User: The target is a Cro/Cl family transcriptional regulator from Burkholderiales.

Target sequence: MNGIEKTIAHFKSLSGVARALNLSGYQVVQQWRESGRVPAEYCPKIEELTEGEVRCEELNDRVNWAYLRQTSVASTAVG

Starting antibody Fv, numbered sequentially along each chain: VH: EVQLVESGGGLIQPGGSLRLSCAASGLTFSRYEMHWVRQAPGKGLEWVSVLSYSGNTYYADSVKGRFTISRNNSKNTLYLQMNSLRAEDTAIYYCARFGESDSDSWGQGTLVTVSS VL: DIQMTQSPSSVSASVGDRVTITCRASQGLEDDFAWYQQKPGKAPQLLIYAASNLASGVPPRFSGSGSGTDFTLTITSLQPEDFASYYCQQDGSSFFITFGGGTKVEIK

Computed backbone of the complex, before any changes:
């Protein structure tokens, strides 16, 4: 909800978001706005492209992002 | 201060090729959506192409398949490769960063003339 | 694709006059809408962004309004330096940026 609006503002337009994420059209972003959730596969890309201004937690509430953030480096580094 | 400088324009015969360059100072291209916009003599503005934030490329129908937008990040330079040029491609070509909220950046343009 | 109809194509006015320029989109989008000013022999410059917000350094005699399909640029007290062409711009539904056909403002 707020994260989706922040994303649109960051990329200046619905079409700007679609171009940044290589979506089929701006209508996909409208569907996300209406549903209030971005599919999980796009959330890390949005956070990366916005350099952290928009966080995955602001985009999708169905994923335990806190868990993923705290375990990802540990699983690769200590191997 | 952001500055954009286009180069590479000139006179070319139909069917020929040109590569335009846009050198930037004061900005890092990989952080911005960059555009080419053209203006035929005495006419309005026509959008040509965009290189998106993530490197995806999109083109106006009138140039699709003939023009290629690209960049070289180490040289901080945007390119427009123009192939199979036609008389209707005659225009001043601008590179532009459309505004973050309250500002924009445009070069001064480079003239491409396609004439037999 | 979005068609932008800008009117009038030209206007002749005196210093101090109010000038109104309109753009009509063939379909409404919630995408950003902008106005650009282009003086003869120069590159365009951003004037209004997000339909109604003044770009940096733009004098308050300029204003923008509208939403959906109908947008308006107004100059409330025309000055000699406002002699220019004006273009509307909208980010379109097919990844296209679309400019209006332009309005040339001539000072008497």
């Amino acid at each position: 909800m707020n994260g989706i609006e922040k994303t649109i503002a960051h990329f200046k337009s619905l079409s700007g978001v679609a171009r940044a994420l290589n979506l089929s059209g701006y209508q996909v972003v409208q569907q996300w706005r209406e549903s209030g959730r971005v599919p999980a596969e796009y959330c890390p890309k949005i956070e990366e492209l916005t350099e952290g201004e928009v966080r995955c937690e602001e985009l999708n509430d169905r994923v335990n992002w806190a868990y993923l953030r705290q375990t990802s480096v540990a699983s690769t580094a200590v191997g | 201060e952001v500055q954009l400088v286009e180069s590479g324009g000139g006179l070319i015969q139909p069917g020929g090729s040109l590569r335009l360059s846009c050198a930037a100072s004061g900005l890092t291209f990989s952080r911005y959506e960059m555009h080419w916009v053209r203006q035929a003599p005495g006419k309005g503005l026509e959008w040509v192409s965009v290189l998106s934030y993530s490197g995806n490329t999109y083109y106006a129908d009138s140039v699709k398949g003939r023009f290629t937008i690209s960049r070289n990040n180490s040289k901080n330079t945007l390119y427009l490769q123009m192939n199979s040029l036609r008389a209707e491609d005659t225009a001043i070509y601008y590179c532009a960063r459309f505004g973050e909220s309250d500002s924009d950046s445009w070069g001064q343009g480079t003239l491409v003339t396609v004439s037999s | 694709d979005i068609q932008m109809t800008q009117s009038p194509s030209s206007v002749s006015a005196s210093v101090g006059d109010r000038v109104t320029i309109t753009c009509r989109a063939s379909q409404g989008l919630e995408d950003d809408f902008a106005w650009y000013q282009q003086k003869p022999g120069k590159a365009p410059q951003l004037l209004i962004y997000a339909a109604s917000n003044l770009a940096s350094g733009v004098p308050p005699r300029f204003s923008g309004s509208g939403s959906g399909t109908d947008f308006t640029l107004t100059i409330t007290s025309l000055q000699p330096e406002d002699f220019a062409s004006y273009y509307c711009q909208q980010d379109g539904s097919s990844f296209f940026i679309t400019f209006g056909g332009g309005t040339k403002v001539e000072i008497k």

Model: All structures and effects on binding here are computed predictions, not measurements.

User: Is the variant with heavy-chain Y58->F / light-chain S93->G predicted to bind the target more strongly?

Model: Yes, it is predicted to bind more strongly, and becomes the current lead. Heavy-chain F58 in CDR-H2 still rests against target R19 but lacks the tyrosine's hydrogen bonds to target N22 and the R19 backbone. Light-chain position 93 in CDR-L3 grazes target S15 and Y26 either way. These contacts don't explain the gain.

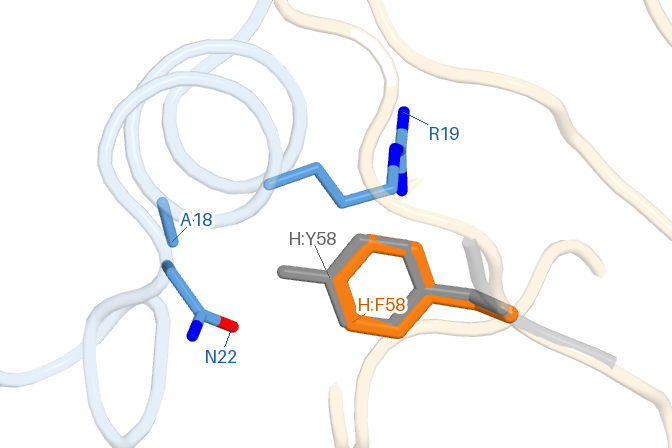
Heavy-chain Y58->F, with the old side chain gray, the new one orange, and target A18, R19 and N22 blue. In every panel, a dashed line is a polar contact in that particular model; the text counts only contacts that most of the models share.

User: Rate heavy-chain E33->D / light-chain F95->Q as positive, negative, or null for affinity.

Model: Strongly negative, by prediction. Heavy-chain E33 in CDR-H1 forms a salt bridge with target R19, while light-chain F95 in CDR-L3 lies against target A18, R19, S24 and G25. The variant cannot be placed reliably, so its contacts are unknown, but both swaps alter partners of that arginine.

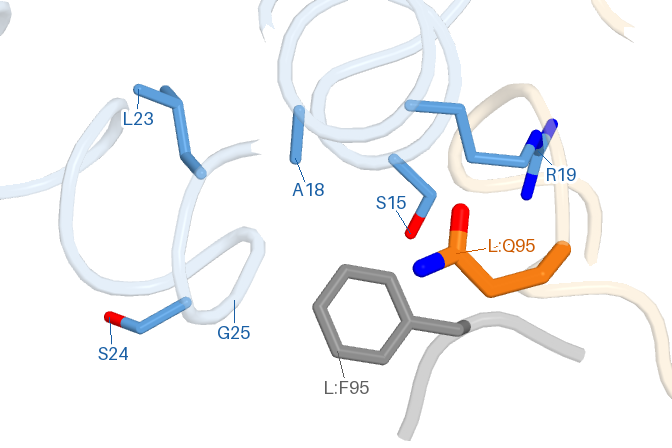
Light-chain F95->Q, overlaid on the lead's pose, near target A18, R19, S24 and G25.

User: Is binding enhanced by heavy-chain E33->D alone?

Model: No, predicted binding is greatly diminished, again without a trustworthy pose. Aspartate keeps the charge but is one methylene shorter, which suggests that the bridge to target R19 needs glutamate's reach.

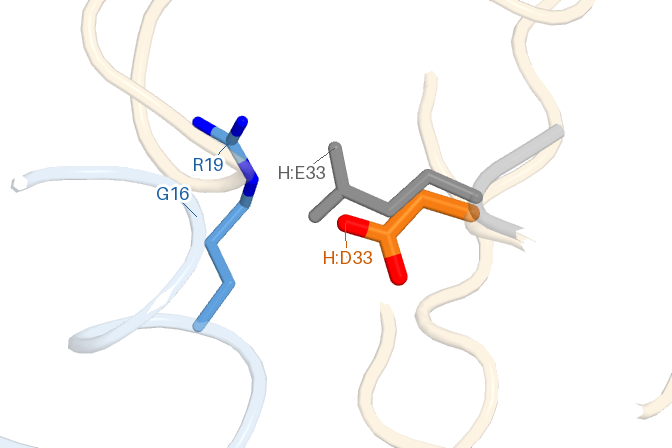
Heavy-chain E33->D, overlaid on the lead's pose, near target G16 and R19.

User: Does heavy-chain R31->Q give better affinity than the current lead has?

Model: No, predicted affinity is about equal, and the lead stays. Heavy-chain R31 in CDR-H1 forms a salt bridge with target E51, whereas glutamine finds no lasting partner. That bridge seems to add little, perhaps because water competes for both charges.

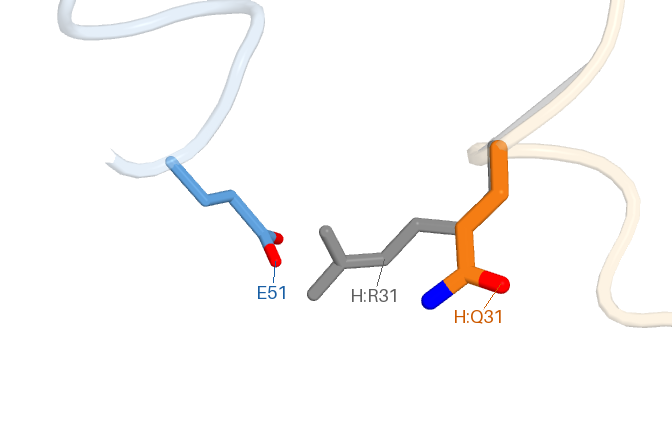
Heavy-chain R31->Q beside target E51.

User: Determine whether heavy-chain S54->G retains, exceeds, or falls short of the current lead's binding.

Model: It is predicted to exceed it, and is carried forward. The CDR-H2 serine hydrogen-bonds to the backbone of target A20 and sits against target A20 and L49; glycine only brushes them. However, heavy-chain S52 and N56 gain hydrogen bonds to the target backbone at R19 and A20, respectively. Glycine may let the loop settle so that its neighbors fit better.

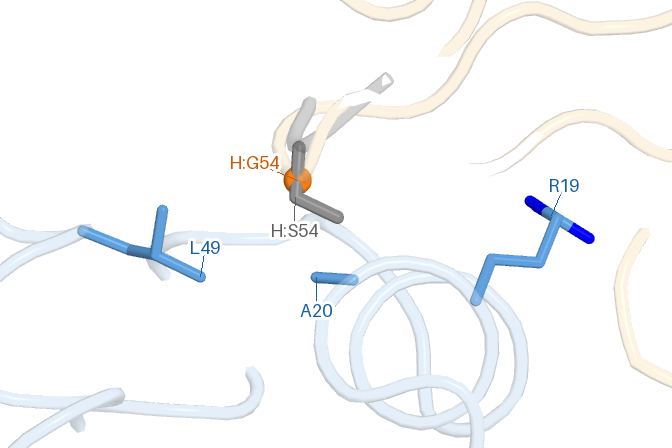
Heavy-chain S54->G with target R19, A20 and L49.

User: How would light-chain D31->H / G92->D change engagement with the target?

Model: It weakens modelled engagement. Light-chain position 31 in CDR-L1 has no stable contact either way, and position 92 in CDR-L3 loses its faint touch on target S15 and Y26. Elsewhere, light-chain F95 loses target A18, while new packing appears at target G16, R19 and Y26. This mixed picture gives no clear cause.

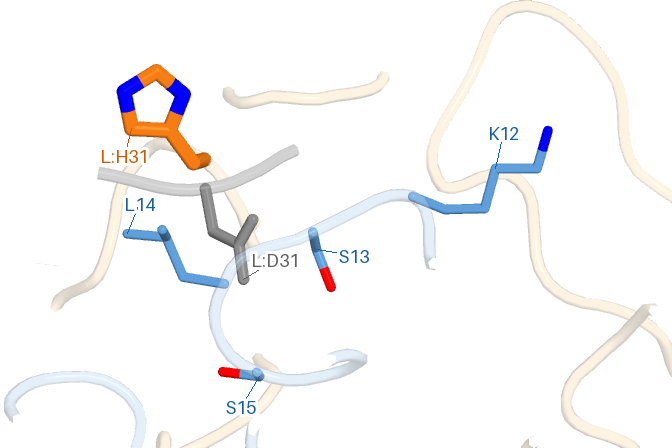
Light-chain D31->H near target K12, S13, L14 and S15.

User: Is the heavy-chain Y53->L / G99->T variant predicted to bind more strongly?

Model: No, it appears comparable in the prediction. At heavy-chain position 53 in CDR-H2, leucine keeps tyrosine's contact with target F11 but not A20. Position 99 in CDR-H3 stays unengaged. Heavy-chain R31 gains a salt bridge to target E53, and heavy-chain S52 loses its hydrogen bond to target R19. An aliphatic side chain seems sufficient against target F11.

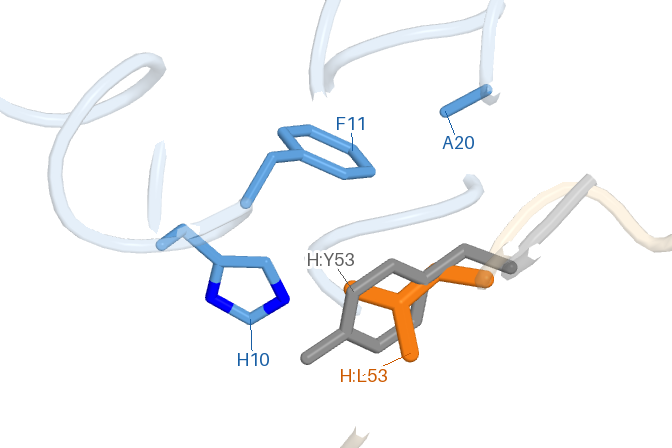
Heavy-chain Y53->L with target H10, F11 and A20.

User: Rate heavy-chain F58->Y / light-chain S94->G as positive, negative, or null for affinity.

Model: Most likely null, as computed. Tyrosine restores the hydrogen bonds to target N22 and the R19 backbone. Light-chain position 94 in CDR-L3 trades its backbone hydrogen bond to target S15 for glancing contacts with target S15, R19 and Y26. The effects may cancel, or both may be small.

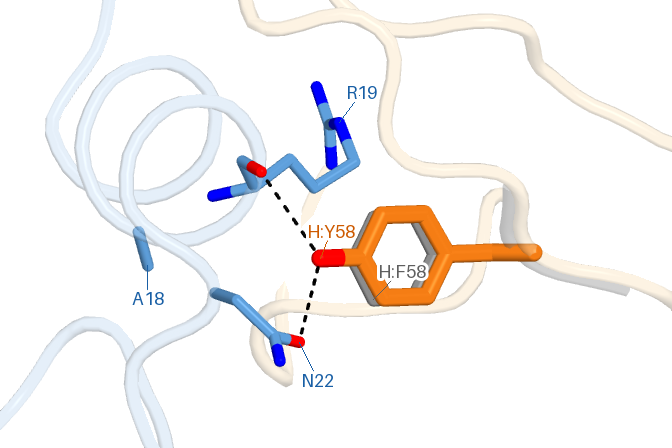
Heavy-chain F58->Y with target A18, R19 and N22.

User: Is binding enhanced by the heavy-chain G99->I variant?

Model: No, predicted binding is essentially unaltered. Glycine makes no persistent contact, and isoleucine only just reaches target K12. There seems to be room here, but little for a hydrophobic group to grip.

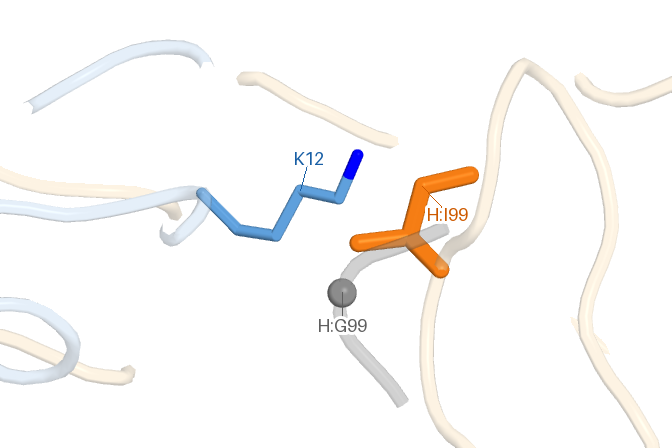
Heavy-chain G99->I near target K12.

User: Does heavy-chain Y53->L / G99->D give better affinity than the current lead has?

Model: No, expected affinity is about equal, so the lead stands. Leucine again keeps target F11 and lets go of target A20. Aspartate adds a salt bridge to target K12 where glycine has no partner, but the cost of shedding water from the charges may offset it.

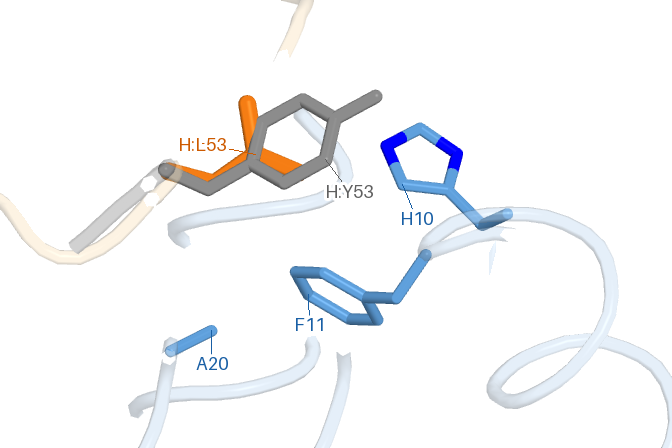
Heavy-chain Y53->L beside target H10, F11 and A20.

User: Does heavy-chain S52->A / Y53->I retain, exceed, or fall short of the current lead's binding?

Model: It exceeds it in the prediction, and both swaps join the lead. Alanine stays against target R19 without serine's hydrogen bond to its backbone. Isoleucine contacts target F11 but not A20, and heavy-chain N56 comes away from target N22. Lost contacts don't explain a gain; compact nonpolar side chains may simply fit better here, though neither swap can be credited alone.

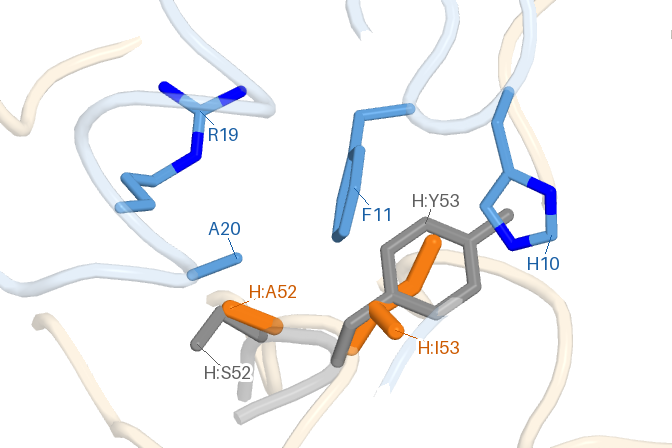
Heavy-chain S52->A / Y53->I with target H10, F11, R19 and A20.

User: How would heavy-chain A52->T / N56->K change engagement?

Model: It sharply weakens predicted engagement. Threonine, like alanine, lies against target R19. Lysine, however, exchanges asparagine's hydrogen bonds to the target R19 and A20 backbone for contact with target N22. Losing that short amide in CDR-H2 is a plausible cause, though branched threonine could also crowd the site.

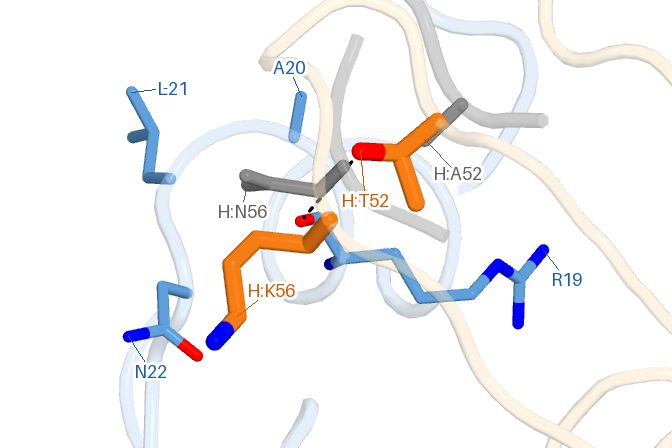
Heavy-chain A52->T / N56->K with target R19, A20, L21 and N22.

User: Is the heavy-chain V50->S / F58->S variant predicted to bind more strongly?

Model: No, it is predicted to bind far more weakly. Heavy-chain position 50 in CDR-H2 loses its slight touch on target R19, and position 58 goes from packing against that arginine to skimming it. Two small polar residues probably leave its long side chain poorly enclosed.

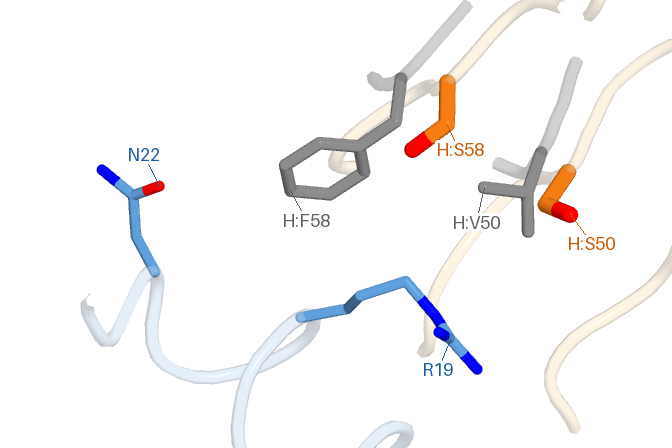
Heavy-chain V50->S / F58->S with target R19 and N22.

User: Rate heavy-chain I53->L / light-chain D91->G as positive, negative, or null for affinity.

Model: Negative, according to the prediction. Leucine keeps isoleucine's contact with target F11. Light-chain position 91 in CDR-L3 gives up its salt bridge with target R19 for a backbone hydrogen bond to target S15. The missing charge is the likelier cause, although leucine's different shape may contribute.

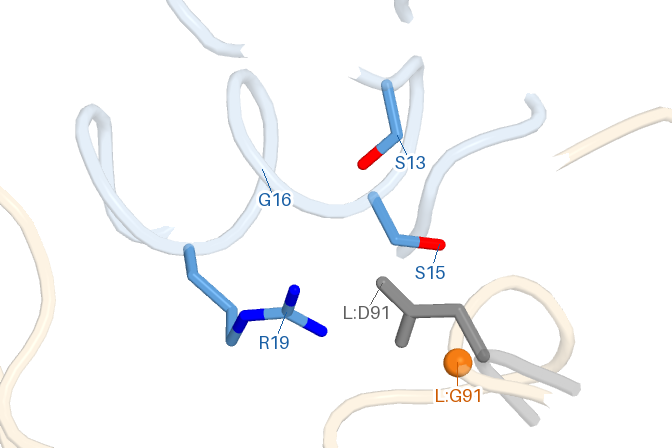
Light-chain D91->G with target S13, S15, G16 and R19.

User: Is binding enhanced by heavy-chain A52->S / light-chain G93->F?

Model: No, computed binding is greatly diminished. Serine still meets target R19. Phenylalanine leans on target Y26 but loses glycine's backbone hydrogen bond to target S15, which light-chain G92 takes up. Heavy-chain N56 also regains target N22. Since earlier leads carry heavy-chain S52, suspicion falls more on the bulky ring reshaping CDR-L3, but the two swaps aren't separated.

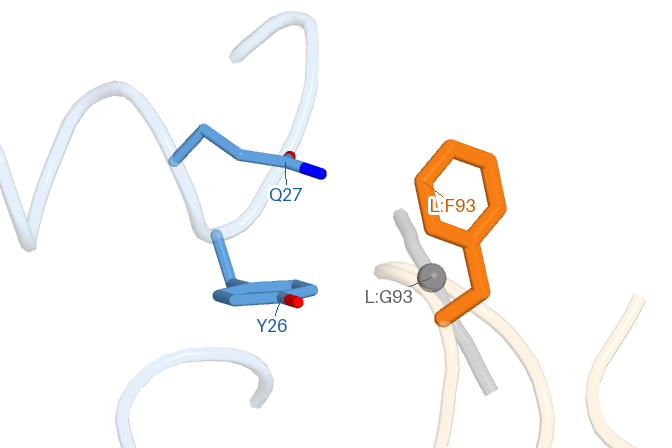
Light-chain G93->F with target Y26 and Q27.

User: Does light-chain L29->W / F95->W give better affinity than the current lead has?

Model: No, modelled affinity is about equal, and neither swap is kept. Light-chain W29 in CDR-L1 reaches target Y26, which leucine does not, while light-chain W95 loses phenylalanine's contact with target R19. Light-chain E30 and D31 also engage target Y26, and light-chain S94 hydrogen-bonds to the target L23 backbone. These gains may balance the loss at the arginine.

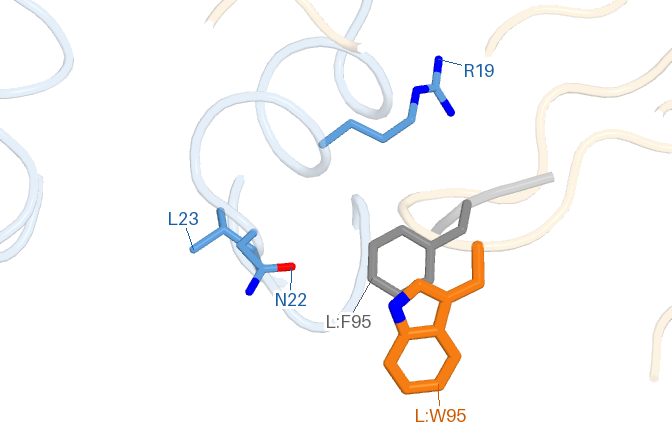
Light-chain F95->W with target R19, N22 and L23.

User: Determine whether heavy-chain E33->Q / light-chain E30->H retains, exceeds, or falls short of the current lead's binding.

Model: It is predicted to fall far short. Glutamine has glutamate's length but no charge, so the salt bridge to target R19 becomes a hydrogen bond. Light-chain position 30 in CDR-L1 stays marginal, grazing target Q30 before and both Y26 and Q30 after. The lost charge at the arginine is the probable cause.

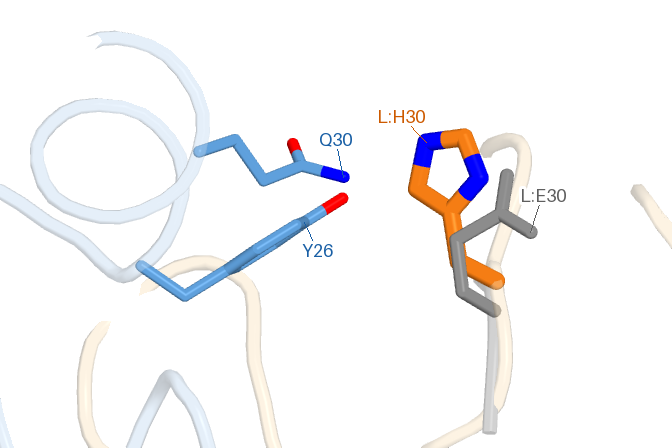
Light-chain E30->H with target Y26 and Q30.

User: Which design comes out best overall?

Model: The one carrying heavy-chain S52->A / Y53->I / S54->G / Y58->F and light-chain S93->G. It is predicted to bind far better than the start, with moderate confidence in the modelled interface.

Its sequence: VH: EVQLVESGGGLIQPGGSLRLSCAASGLTFSRYEMHWVRQAPGKGLEWVSVLAIGGNTFYADSVKGRFTISRNNSKNTLYLQMNSLRAEDTAIYYCARFGESDSDSWGQGTLVTVSS VL: DIQMTQSPSSVSASVGDRVTITCRASQGLEDDFAWYQQKPGKAPQLLIYAASNLASGVPPRFSGSGSGTDFTLTITSLQPEDFASYYCQQDGGSFFITFGGGTKVEIK

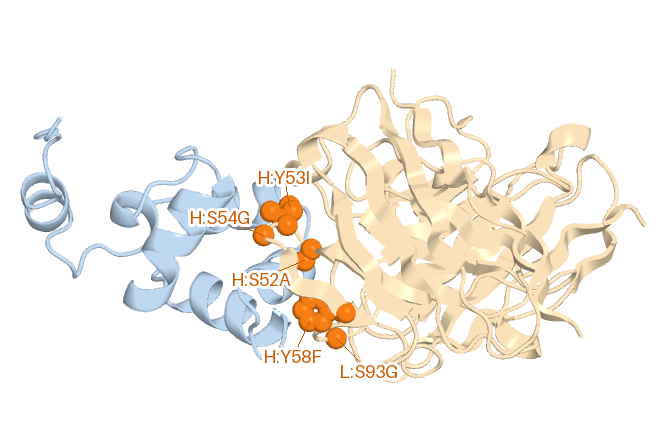
The final complex, with the target pale blue, the binder pale orange, and side chains that differ from the start as orange spheres.

User: What does this target want from a binder?

Model: The predictions favor surrounding target R19 with both charge and packing. Heavy-chain E33 and light-chain D91 supply the acids, while small heavy-chain A52 and the rings of heavy-chain F58 and light-chain F95 enclose it. Heavy-chain N56 offers an amide to the target R19 and A20 backbone, and hydrophobic heavy-chain I53 meets target F11. Glycine is favored at heavy-chain position 54 and probably at light-chain position 93, whose backbone bonds to target S15.

The predictions argue against shortening heavy-chain E33. On the weaker evidence of paired swaps, they also disfavor neutralizing either acid, putting lysine at heavy-chain position 56, shrinking heavy-chain V50 and F58 to serine, or adding bulk at light-chain position 93. Outlying salt bridges to target K12 or E51 show little predicted benefit.